# Editing a nanobody against a bacterial acyl-CoA thioesterase

Target sequence: MSSAPFEMTVSVLSDDIDEQNHVNNTVYLRWVQEVATAHWQAVASPEAQNNIGWVVLRHEIDYKTPAAVGDQILLRTWVGKATRLTFERFTEIRRHRDGQLLSKARTLWCPINAQTSRPTRVSVEVRAQFST

Starting nanobody, numbered sequentially along the chain: QVQLVETGGGSVQAGDSLTLSCAASERIESAHSIGWYRQVPGKEREPVAALYIGSGAANYADSVEGRFTISRDNAKNTMYLRMSSLKPEDTAVYYCAAWVYRGGGFPKPYWGQGTQVTVSS

Predicted structure:
């Protein structure tokens, strides 16, 4: 059973644009990280926020249609399957005006102890943070 | 270790405005996000406003949308919460927060000590 999607809206910034007048491909990864962190901030208990960190092990991203200057961007993210060591996250990046899919991503996150930076397992308590 | 110090709290009448300030010991322009939370005695701390530094996006709690504005001044290394049309239910201790990268993927939160805001009817 997947969690409910978390959404936020961002604007394309002038500094996001490359010399070919397209949003730089690294900006999409910034948006992926930004919405993932915002989702964690919204659902995690204060204790979890202080004690659990996250590192990315893998990003898989498809670029479908470029974003343009002036676009409002809808970021939509949800969590998927957990293993002992990884937690799967999906992100859709859409133009807000018409819902056009601009990009989609799958990211594997690994929880860490926030103080020591050593990997921890994806426990029941960690998974429960997203099951609201 | 990031230190955050809130100022600007106080007692005001319903309908008044206040601006809270939060000075940071490290550059906040490199943080992931900054924010304000509030807590009424006996209740859990709740989010009020957040500003995501990379995108410039801001989020607000429904109860304050349209009345409160989060902002920052990088030159002064300070974040602000401008509160207008204050109501008695806005009475709380207000905490600033910054989510700062310390290696790895997600940033770590740091909290201020809090400043009291009291709104009389």
């Amino acid at each position: 059973m997947s969690s409910a999607p978390f959404e936020m809206t961002v604007s394309v910034l002038s500094d996001d644009i490359d010399e070919q007048n397209h949003v730089n491909n690294t900006v999409y990864l910034r948006w992926v990280q930004e919405v993932a962190t915002a989702h964690w901030q919204a659902v995690a208990s204060p204790e979890a926020q202080n004690n659990i960190g996250w590192v990315v092990l893998r990003h898989e991203i498809d670029y479908k249609t470029p974003a343009a200057v002036g676009d409002q961007i809808l970021l939509r993210t949800w969590v998927g399957k957990a293993t002992r060591l990884t937690f799967e996250r999906f992100t859709e990046i859409r133009r807000h005006r018409d819902g056009q899919l601009l990009s989609k991503a799958r990211t594997l996150w690994c929880p860490i102890n926030a103080q020591t930076s050593r990997p921890t397992r994806v426990s029941v308590e960690v998974r429960a943070q997203f099951s609201t | 270790q990031v230190q955050l110090v809130e100022t600007g709290g106080g007692s005001v009448q319903a309908g008044d405005s206040l601006t809270l300030s939060c000075a940071a010991s490290e550059r906040i322009e490199s943080a992931h996000s900054i924010g304000w939370y509030r807590q009424v005695p006996g209740k859990e701390r709740e989010p009020v406003a957040a500003l995501y530094i990379g995108s410039g996006a801001a989020n607000y709690a429904d109860s304050v949308e349209g009345r409160f504005t989060i902002s920052r001044d990088n030159a002064k290394n300070t974040m602000y919460l401008r509160m207008s049309s204050l109501k008695p239910e806005d009475t709380a201790v207000y905490y600033c927060a910054a989510w700062v990268y310390r290696g790895g993927g997600f940033p770590k939160p740091y909290w201020g000590q809090g400043t009291q805001v009291t709104v009389s009817s």

Every structure here is a computed model, and every binding outcome is a prediction from those models rather than a measurement.

## CDR1 and CDR2 along the target helix

What does p.Ser33Thr do in the binder's CDR1?

Result: The variant is predicted to bind worse than the starting design, which remains the reference. Ser33 hydrogen-bonds to target Gln41. Threonine keeps the hydroxyl and adds a methyl group, but the variant cannot be placed reliably on the target, so its contacts are unknown.

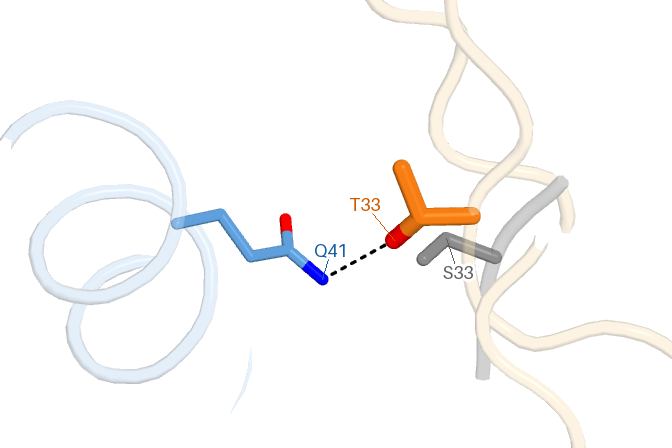
Binder p.Ser33Thr beside target Gln41, with the old side chain gray, the new one orange and the target blue. In every panel, a dashed line is a polar contact in that particular model; the text counts only contacts that most of the models share.

How does p.Tyr52Arg fare in CDR2?

Result: Predicted binding is worse, and the reference stands. Tyr52 rests against target Met8, Glu34 and Ala38 and hydrogen-bonds to Gln41. The arginine variant yields no dependable model; a flexible, charged side chain may suit this partly nonpolar patch poorly.

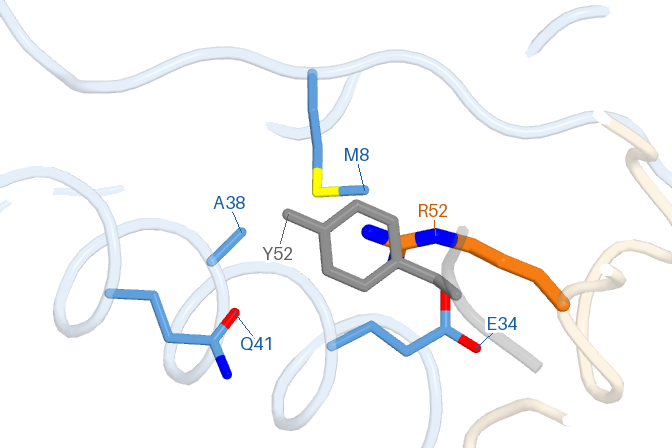
Binder p.Tyr52Arg with target Met8, Glu34, Ala38 and Gln41.

## The aromatic contacts of CDR3 and CDR2

What follows from p.Phe106Ile in CDR3?

Result: This design is predicted to bind worse and is set aside. Phe106 nestles among target Ala36, Thr37, Trp40, Trp54 and Trp109, with a backbone-to-backbone hydrogen bond to Trp54. Isoleucine is also hydrophobic, but the modelled complex is too uncertain to show what changes.

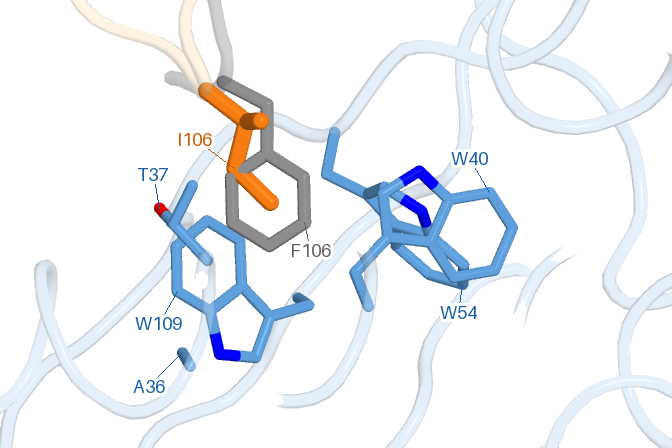
Binder p.Phe106Ile with target Ala36, Thr37, Trp40, Trp54 and Trp109.

What happens with p.Tyr52Phe?

Result: The binder is predicted to bind far better and becomes the reference. The ring still meets target Met8, Glu34 and Ala38, and now touches Gln41 without a hydrogen bond. Elsewhere, binder Pro47 gains contact with target Ala42, while binder Phe106 loses its backbone bond to target Trp54. Burying tyrosine's hydroxyl may have cost more than its hydrogen bond repaid.

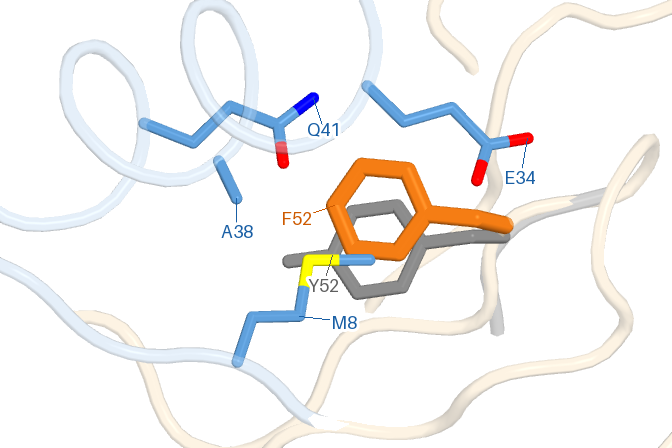
Binder p.Tyr52Phe with target Met8, Glu34, Ala38 and Gln41.

## Around target Gln41

How does p.Ser33Thr behave with Phe52 in place?

Result: It is predicted to bind far worse, so Ser33 stays. Thr33 keeps the hydrogen bond to target Gln41 and presses against that residue. However, binder Phe52 loses target Gln41, and binder Trp99 loses target Trp40 and Gln49. New contacts from binder Tyr37 and Trp111 do not compensate. The extra methyl may shift how the nanobody sits.

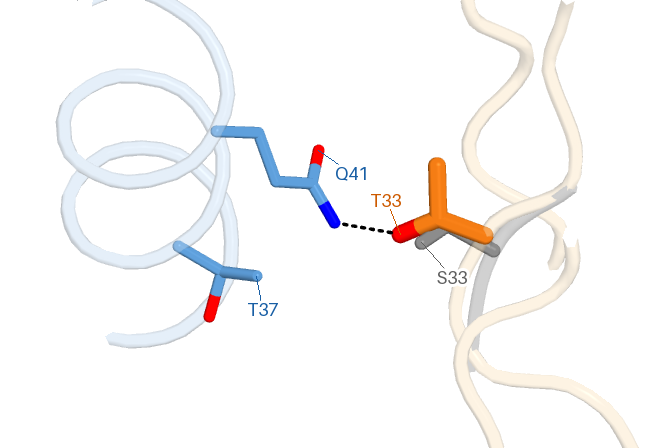
Binder p.Ser33Thr with target Thr37 and Gln41.

## CDR2 and CDR3 at the target strands

What do p.Asn59Arg and p.Phe106Gln do together?

Result: The pair is predicted to bind worse, and neither edit is kept. Where Asn59 only grazes the target, Arg59 lies against target Phe6 and Met8 and hydrogen-bonds to the Glu7 backbone. Binder Gln106 bonds to target Gln33 and the Trp54 backbone but gives up Thr37 and Trp40. Lost hydrophobic packing may outweigh the new bonds, though the edits' effects cannot be separated.

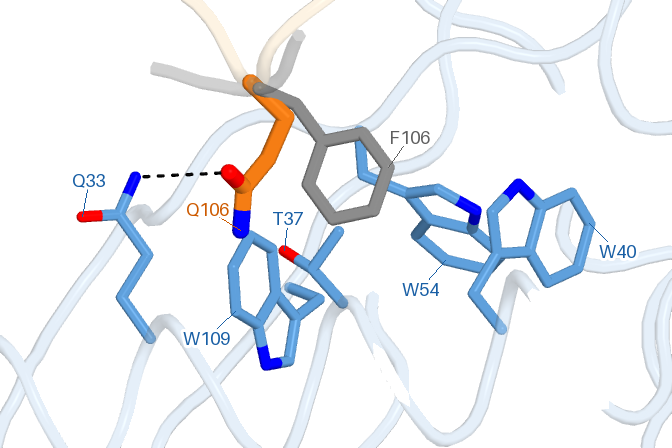
Binder p.Phe106Gln with target Gln33, Thr37, Trp40, Trp54 and Trp109.

What about p.Ser55Lys with p.Gly105Asn?

Result: Far worse binding is predicted, leaving the reference unchanged. Binder Ser55 touches target Val10 and hydrogen-bonds to Glu34 through both backbone and side chain, while the backbone of binder Gly105 bonds to target Gln33. No trustworthy arrangement emerges for the variant. Lysine may be too long for serine's place, but this round isolates neither edit.

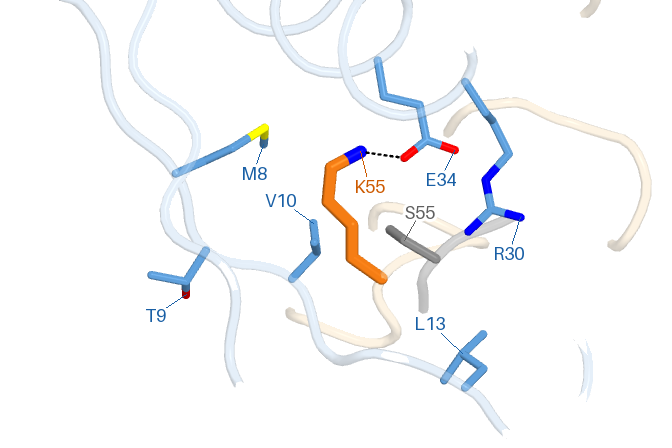
Binder p.Ser55Lys with target Met8, Thr9, Val10, Leu13, Arg30 and Glu34.

How does p.Gly105Asn fare alongside p.Lys108Arg?

Result: This combination is predicted to bind better, and both edits enter the reference. Asn105 lies against target Val55 and Val56 and hydrogen-bonds to the Val56 backbone. Arg108 contacts target Ala114, which lysine hardly reached, and bonds to its backbone. Binder Asn59 also gains target Met8, while binder Tyr101 loses its bond to target Gln33. Both new side chains plausibly help by satisfying exposed backbone groups, so neither takes sole credit. The outcome also points to Lys55 as the likelier problem in the previous round.

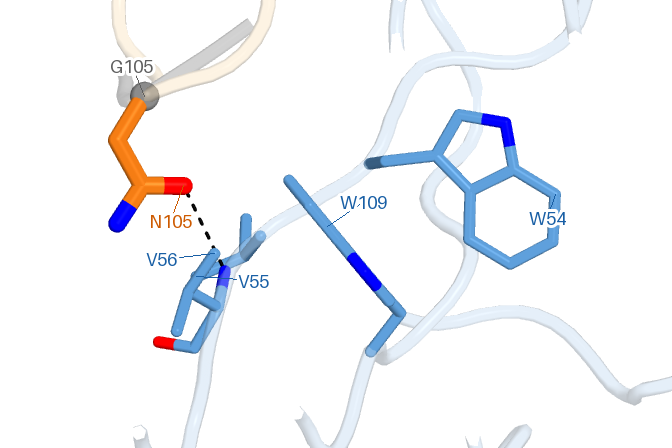
Binder p.Gly105Asn with target Trp54, Val55, Val56 and Trp109.

## The helix face from target Arg30 to Thr37

What does p.Pro107Leu change?

Result: The design is predicted to bind worse, and Pro107 is retained. Proline sits against target Thr37, which leucine only brushes. Despite new contacts elsewhere, binder Asn105 loses its bond to target Val56, and binder Phe106 loses target Thr37 and Trp40. Proline's rigid ring probably holds these neighbours in position.

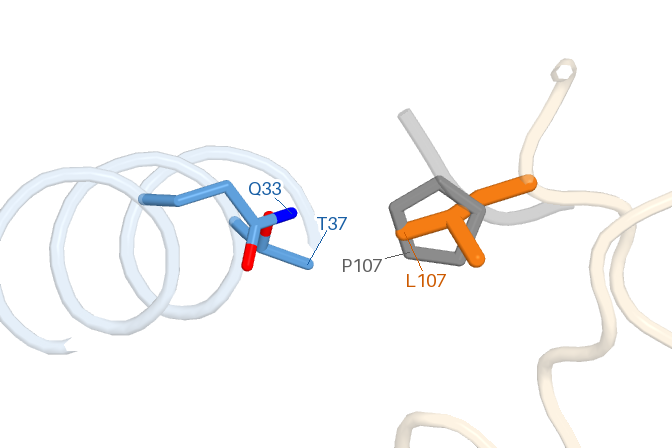
Binder p.Pro107Leu with target Gln33 and Thr37.

What is the effect of p.Gly54Asn in CDR2?

Result: Binding is predicted to be worse, so the reference keeps glycine. Both residues merely skim target Leu13, Arg30 and Glu34. Binder Asn59 loses target Met8, while binder Tyr37 gains a bond to the target Gln41 backbone. The added amide finds no partner, but the contacts give no clear cause.

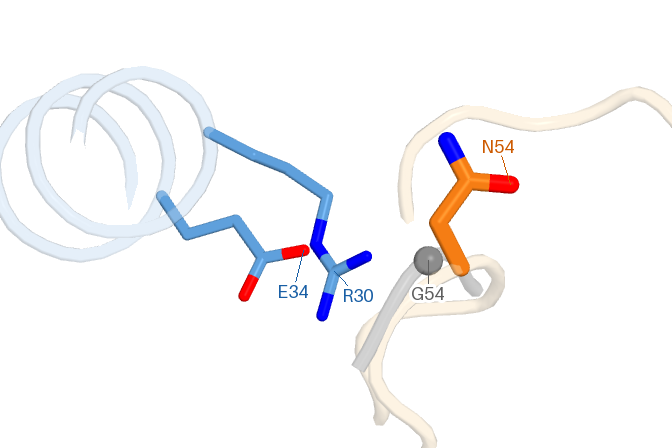
Binder p.Gly54Asn with target Arg30 and Glu34.

What is the effect of p.Tyr101Met in CDR3?

Result: The variant is predicted to bind better, and Met101 is carried forward. Tyrosine and methionine each make only marginal contact with target Gln33, so the contacts do not explain the gain.

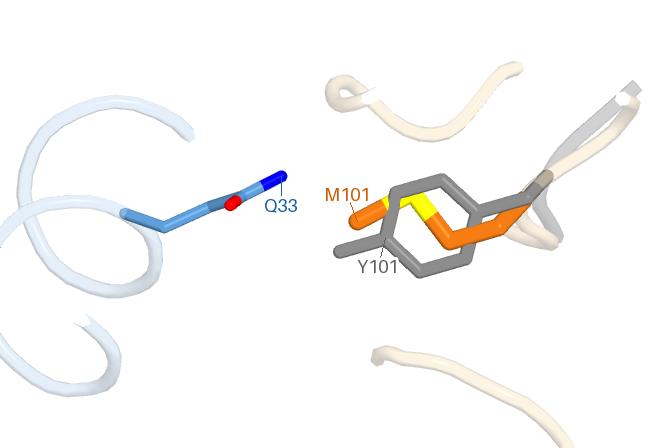
Binder p.Tyr101Met with target Gln33.

How does the binder respond to p.Ser55Val?

Result: It is predicted to bind far worse, and the edit is dropped. Valine touches target Val10 and Glu34, but serine's hydrogen bonds to Glu34 disappear. Binder Phe52 also loses target Glu34 and Thr37, and binder Glu44 loses target Pro46. A small hydroxyl side chain pairing with the carboxylate appears to anchor CDR2.

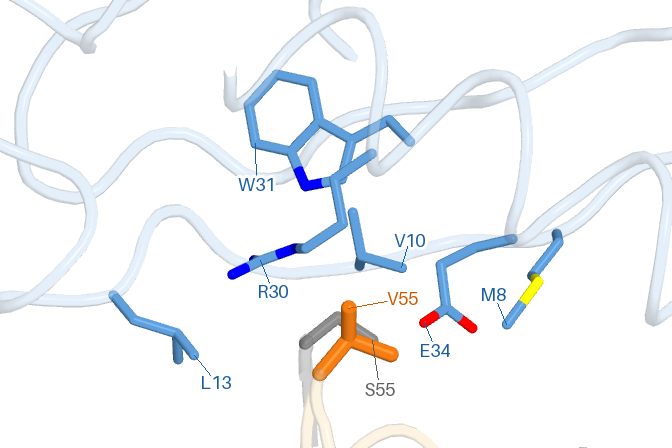
Binder p.Ser55Val with target Met8, Val10, Leu13, Arg30, Trp31 and Glu34.

## The tryptophan patch and the CDR2 surface

What comes of combining p.His32Ile and p.Phe106Ile?

Result: Predicted binding is about the same, and the reference is unchanged. Ile32 keeps histidine's contact with target Thr37 and trades Glu34 for Gln33. Ile106 reaches the same target residues as phenylalanine and adds a backbone bond to Trp54. Other contacts shift both ways: binder Gly54 gains a bond to target Glu34, for example, while binder Trp99 loses target Trp40 and Gln49. Isoleucine thus seems tolerable at 106 in this setting, unlike in the starting design.

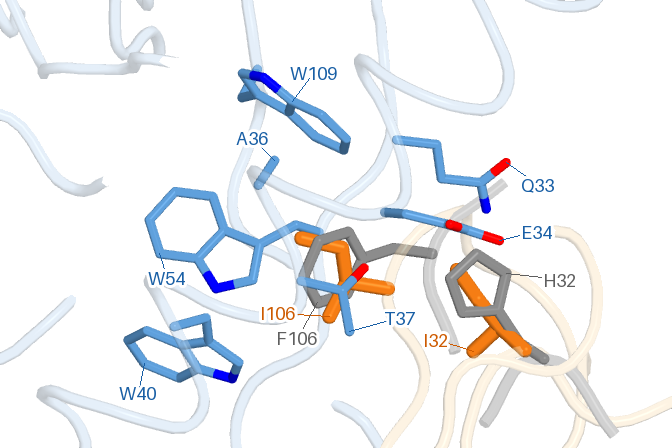
Binder p.His32Ile and p.Phe106Ile with target Gln33, Glu34, Ala36, Thr37, Trp40, Trp54 and Trp109.

What do p.Phe52His and p.Arg108Asn do as a pair?

Result: The design is predicted to bind far worse, so both edits are discarded. His52 keeps target Met8 and Ala38 but loses Glu34 and Thr37. Asn108 bonds to the target backbone at Gln49 and Ile52 instead of Ala114. Among other shifts, binder Trp99 loses target Trp40 and Gln49. The more polar ring, the shorter reach at 108, or both could be responsible.

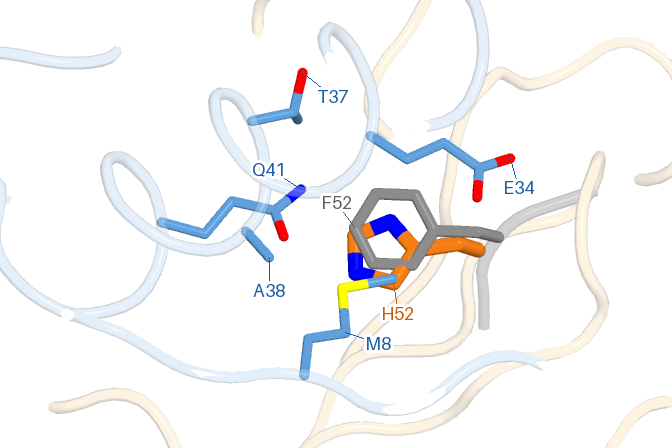
Binder p.Phe52His with target Met8, Glu34, Thr37, Ala38 and Gln41.

What happens with p.Gly54Phe?

Result: The variant is predicted to bind about as well as the reference, which keeps Gly54. Where glycine makes little contact, phenylalanine lies against target Val27, Arg30, Trp31 and Glu34, and its backbone bonds to Glu34. There is apparently room for a ring, but added contact does not guarantee a predicted gain.

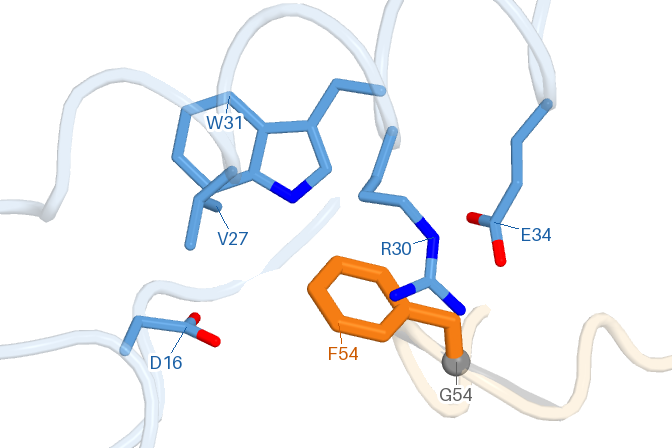
Binder p.Gly54Phe with target Asp16, Val27, Arg30, Trp31 and Glu34.

How do p.Ser55Asn and p.Phe106Lys fare together?

Result: The prediction is far worse binding, and neither is adopted. The variant's position on the target is too uncertain to assign contacts. Asparagine may disrupt serine's bonds to target Glu34, and lysine may bury a charge among the target's tryptophans; either could account for the decline.

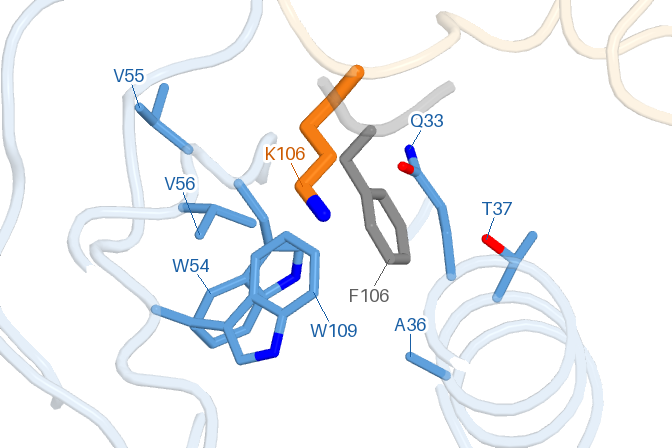
Binder p.Phe106Lys, laid onto the reference's pose, with target Gln33, Ala36, Thr37, Trp54, Val55, Val56 and Trp109.

What does p.Phe106Leu do alone?

Result: It is predicted to bind worse, so Phe106 remains. Leucine keeps target Thr37, Trp40, Trp54 and Trp109 and adds a backbone bond to Trp54, but no longer reaches Ala36. Phenylalanine and the tolerated isoleucine both touch Ala36, suggesting that filling this patch matters as well as being hydrophobic.

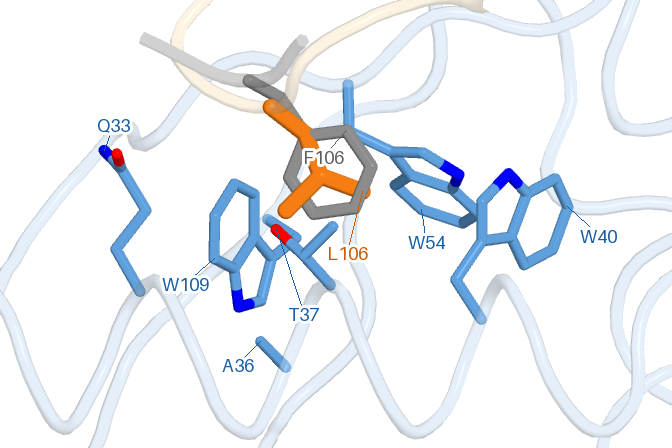
Binder p.Phe106Leu with target Gln33, Ala36, Thr37, Trp40, Trp54 and Trp109.

## The whole interface

The best design carries p.Tyr52Phe, p.Tyr101Met, p.Gly105Asn and p.Lys108Arg. It is predicted to bind far better than the starting nanobody, and its interface is modelled with confidence.

Final sequence: QVQLVETGGGSVQAGDSLTLSCAASERIESAHSIGWYRQVPGKEREPVAALFIGSGAANYADSVEGRFTISRDNAKNTMYLRMSSLKPEDTAVYYCAAWVMRGGNFPRPYWGQGTQVTVSS

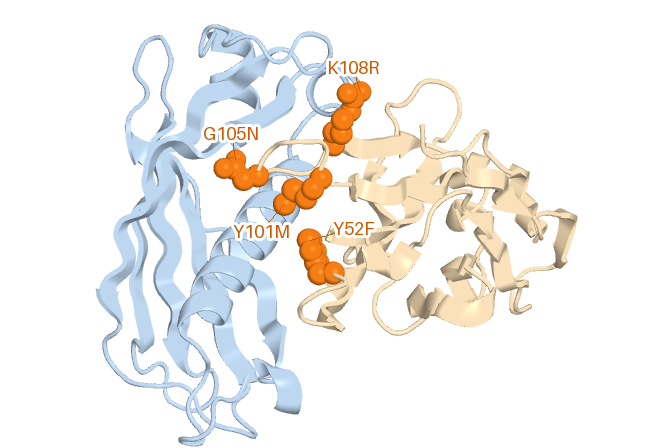
The final complex, with the target pale blue, the binder pale orange and the side chains that differ from the start as orange spheres.

The predictions favor hydrophobic rings at two binder positions: Phe52 against target Met8, Glu34, Thr37 and Ala38, and Phe106 among target Ala36, Trp40, Trp54 and Trp109. They also favor small hydrogen-bonding serines at binder positions 33 and 55, facing target Gln41 and Glu34, and proline at binder position 107. Binder Asn105 and Arg108, favored as a pair, reach the target backbone, while Met101 is favored for no evident structural reason. Binder Trp99 covers target Trp40, Gln41 and Gln49, though no round tests it directly.

In the binder, the predictions argue against threonine at 33, tyrosine or arginine at 52, asparagine at 54, valine at 55 and leucine at 106 or 107. Histidine at 52, lysine or asparagine at 55, and glutamine or lysine at 106 also look unfavorable, although each appears only in a paired edit. Overall, they favor preserving the hydrophobic packing and the serine hydrogen bonds over simply adding contacts.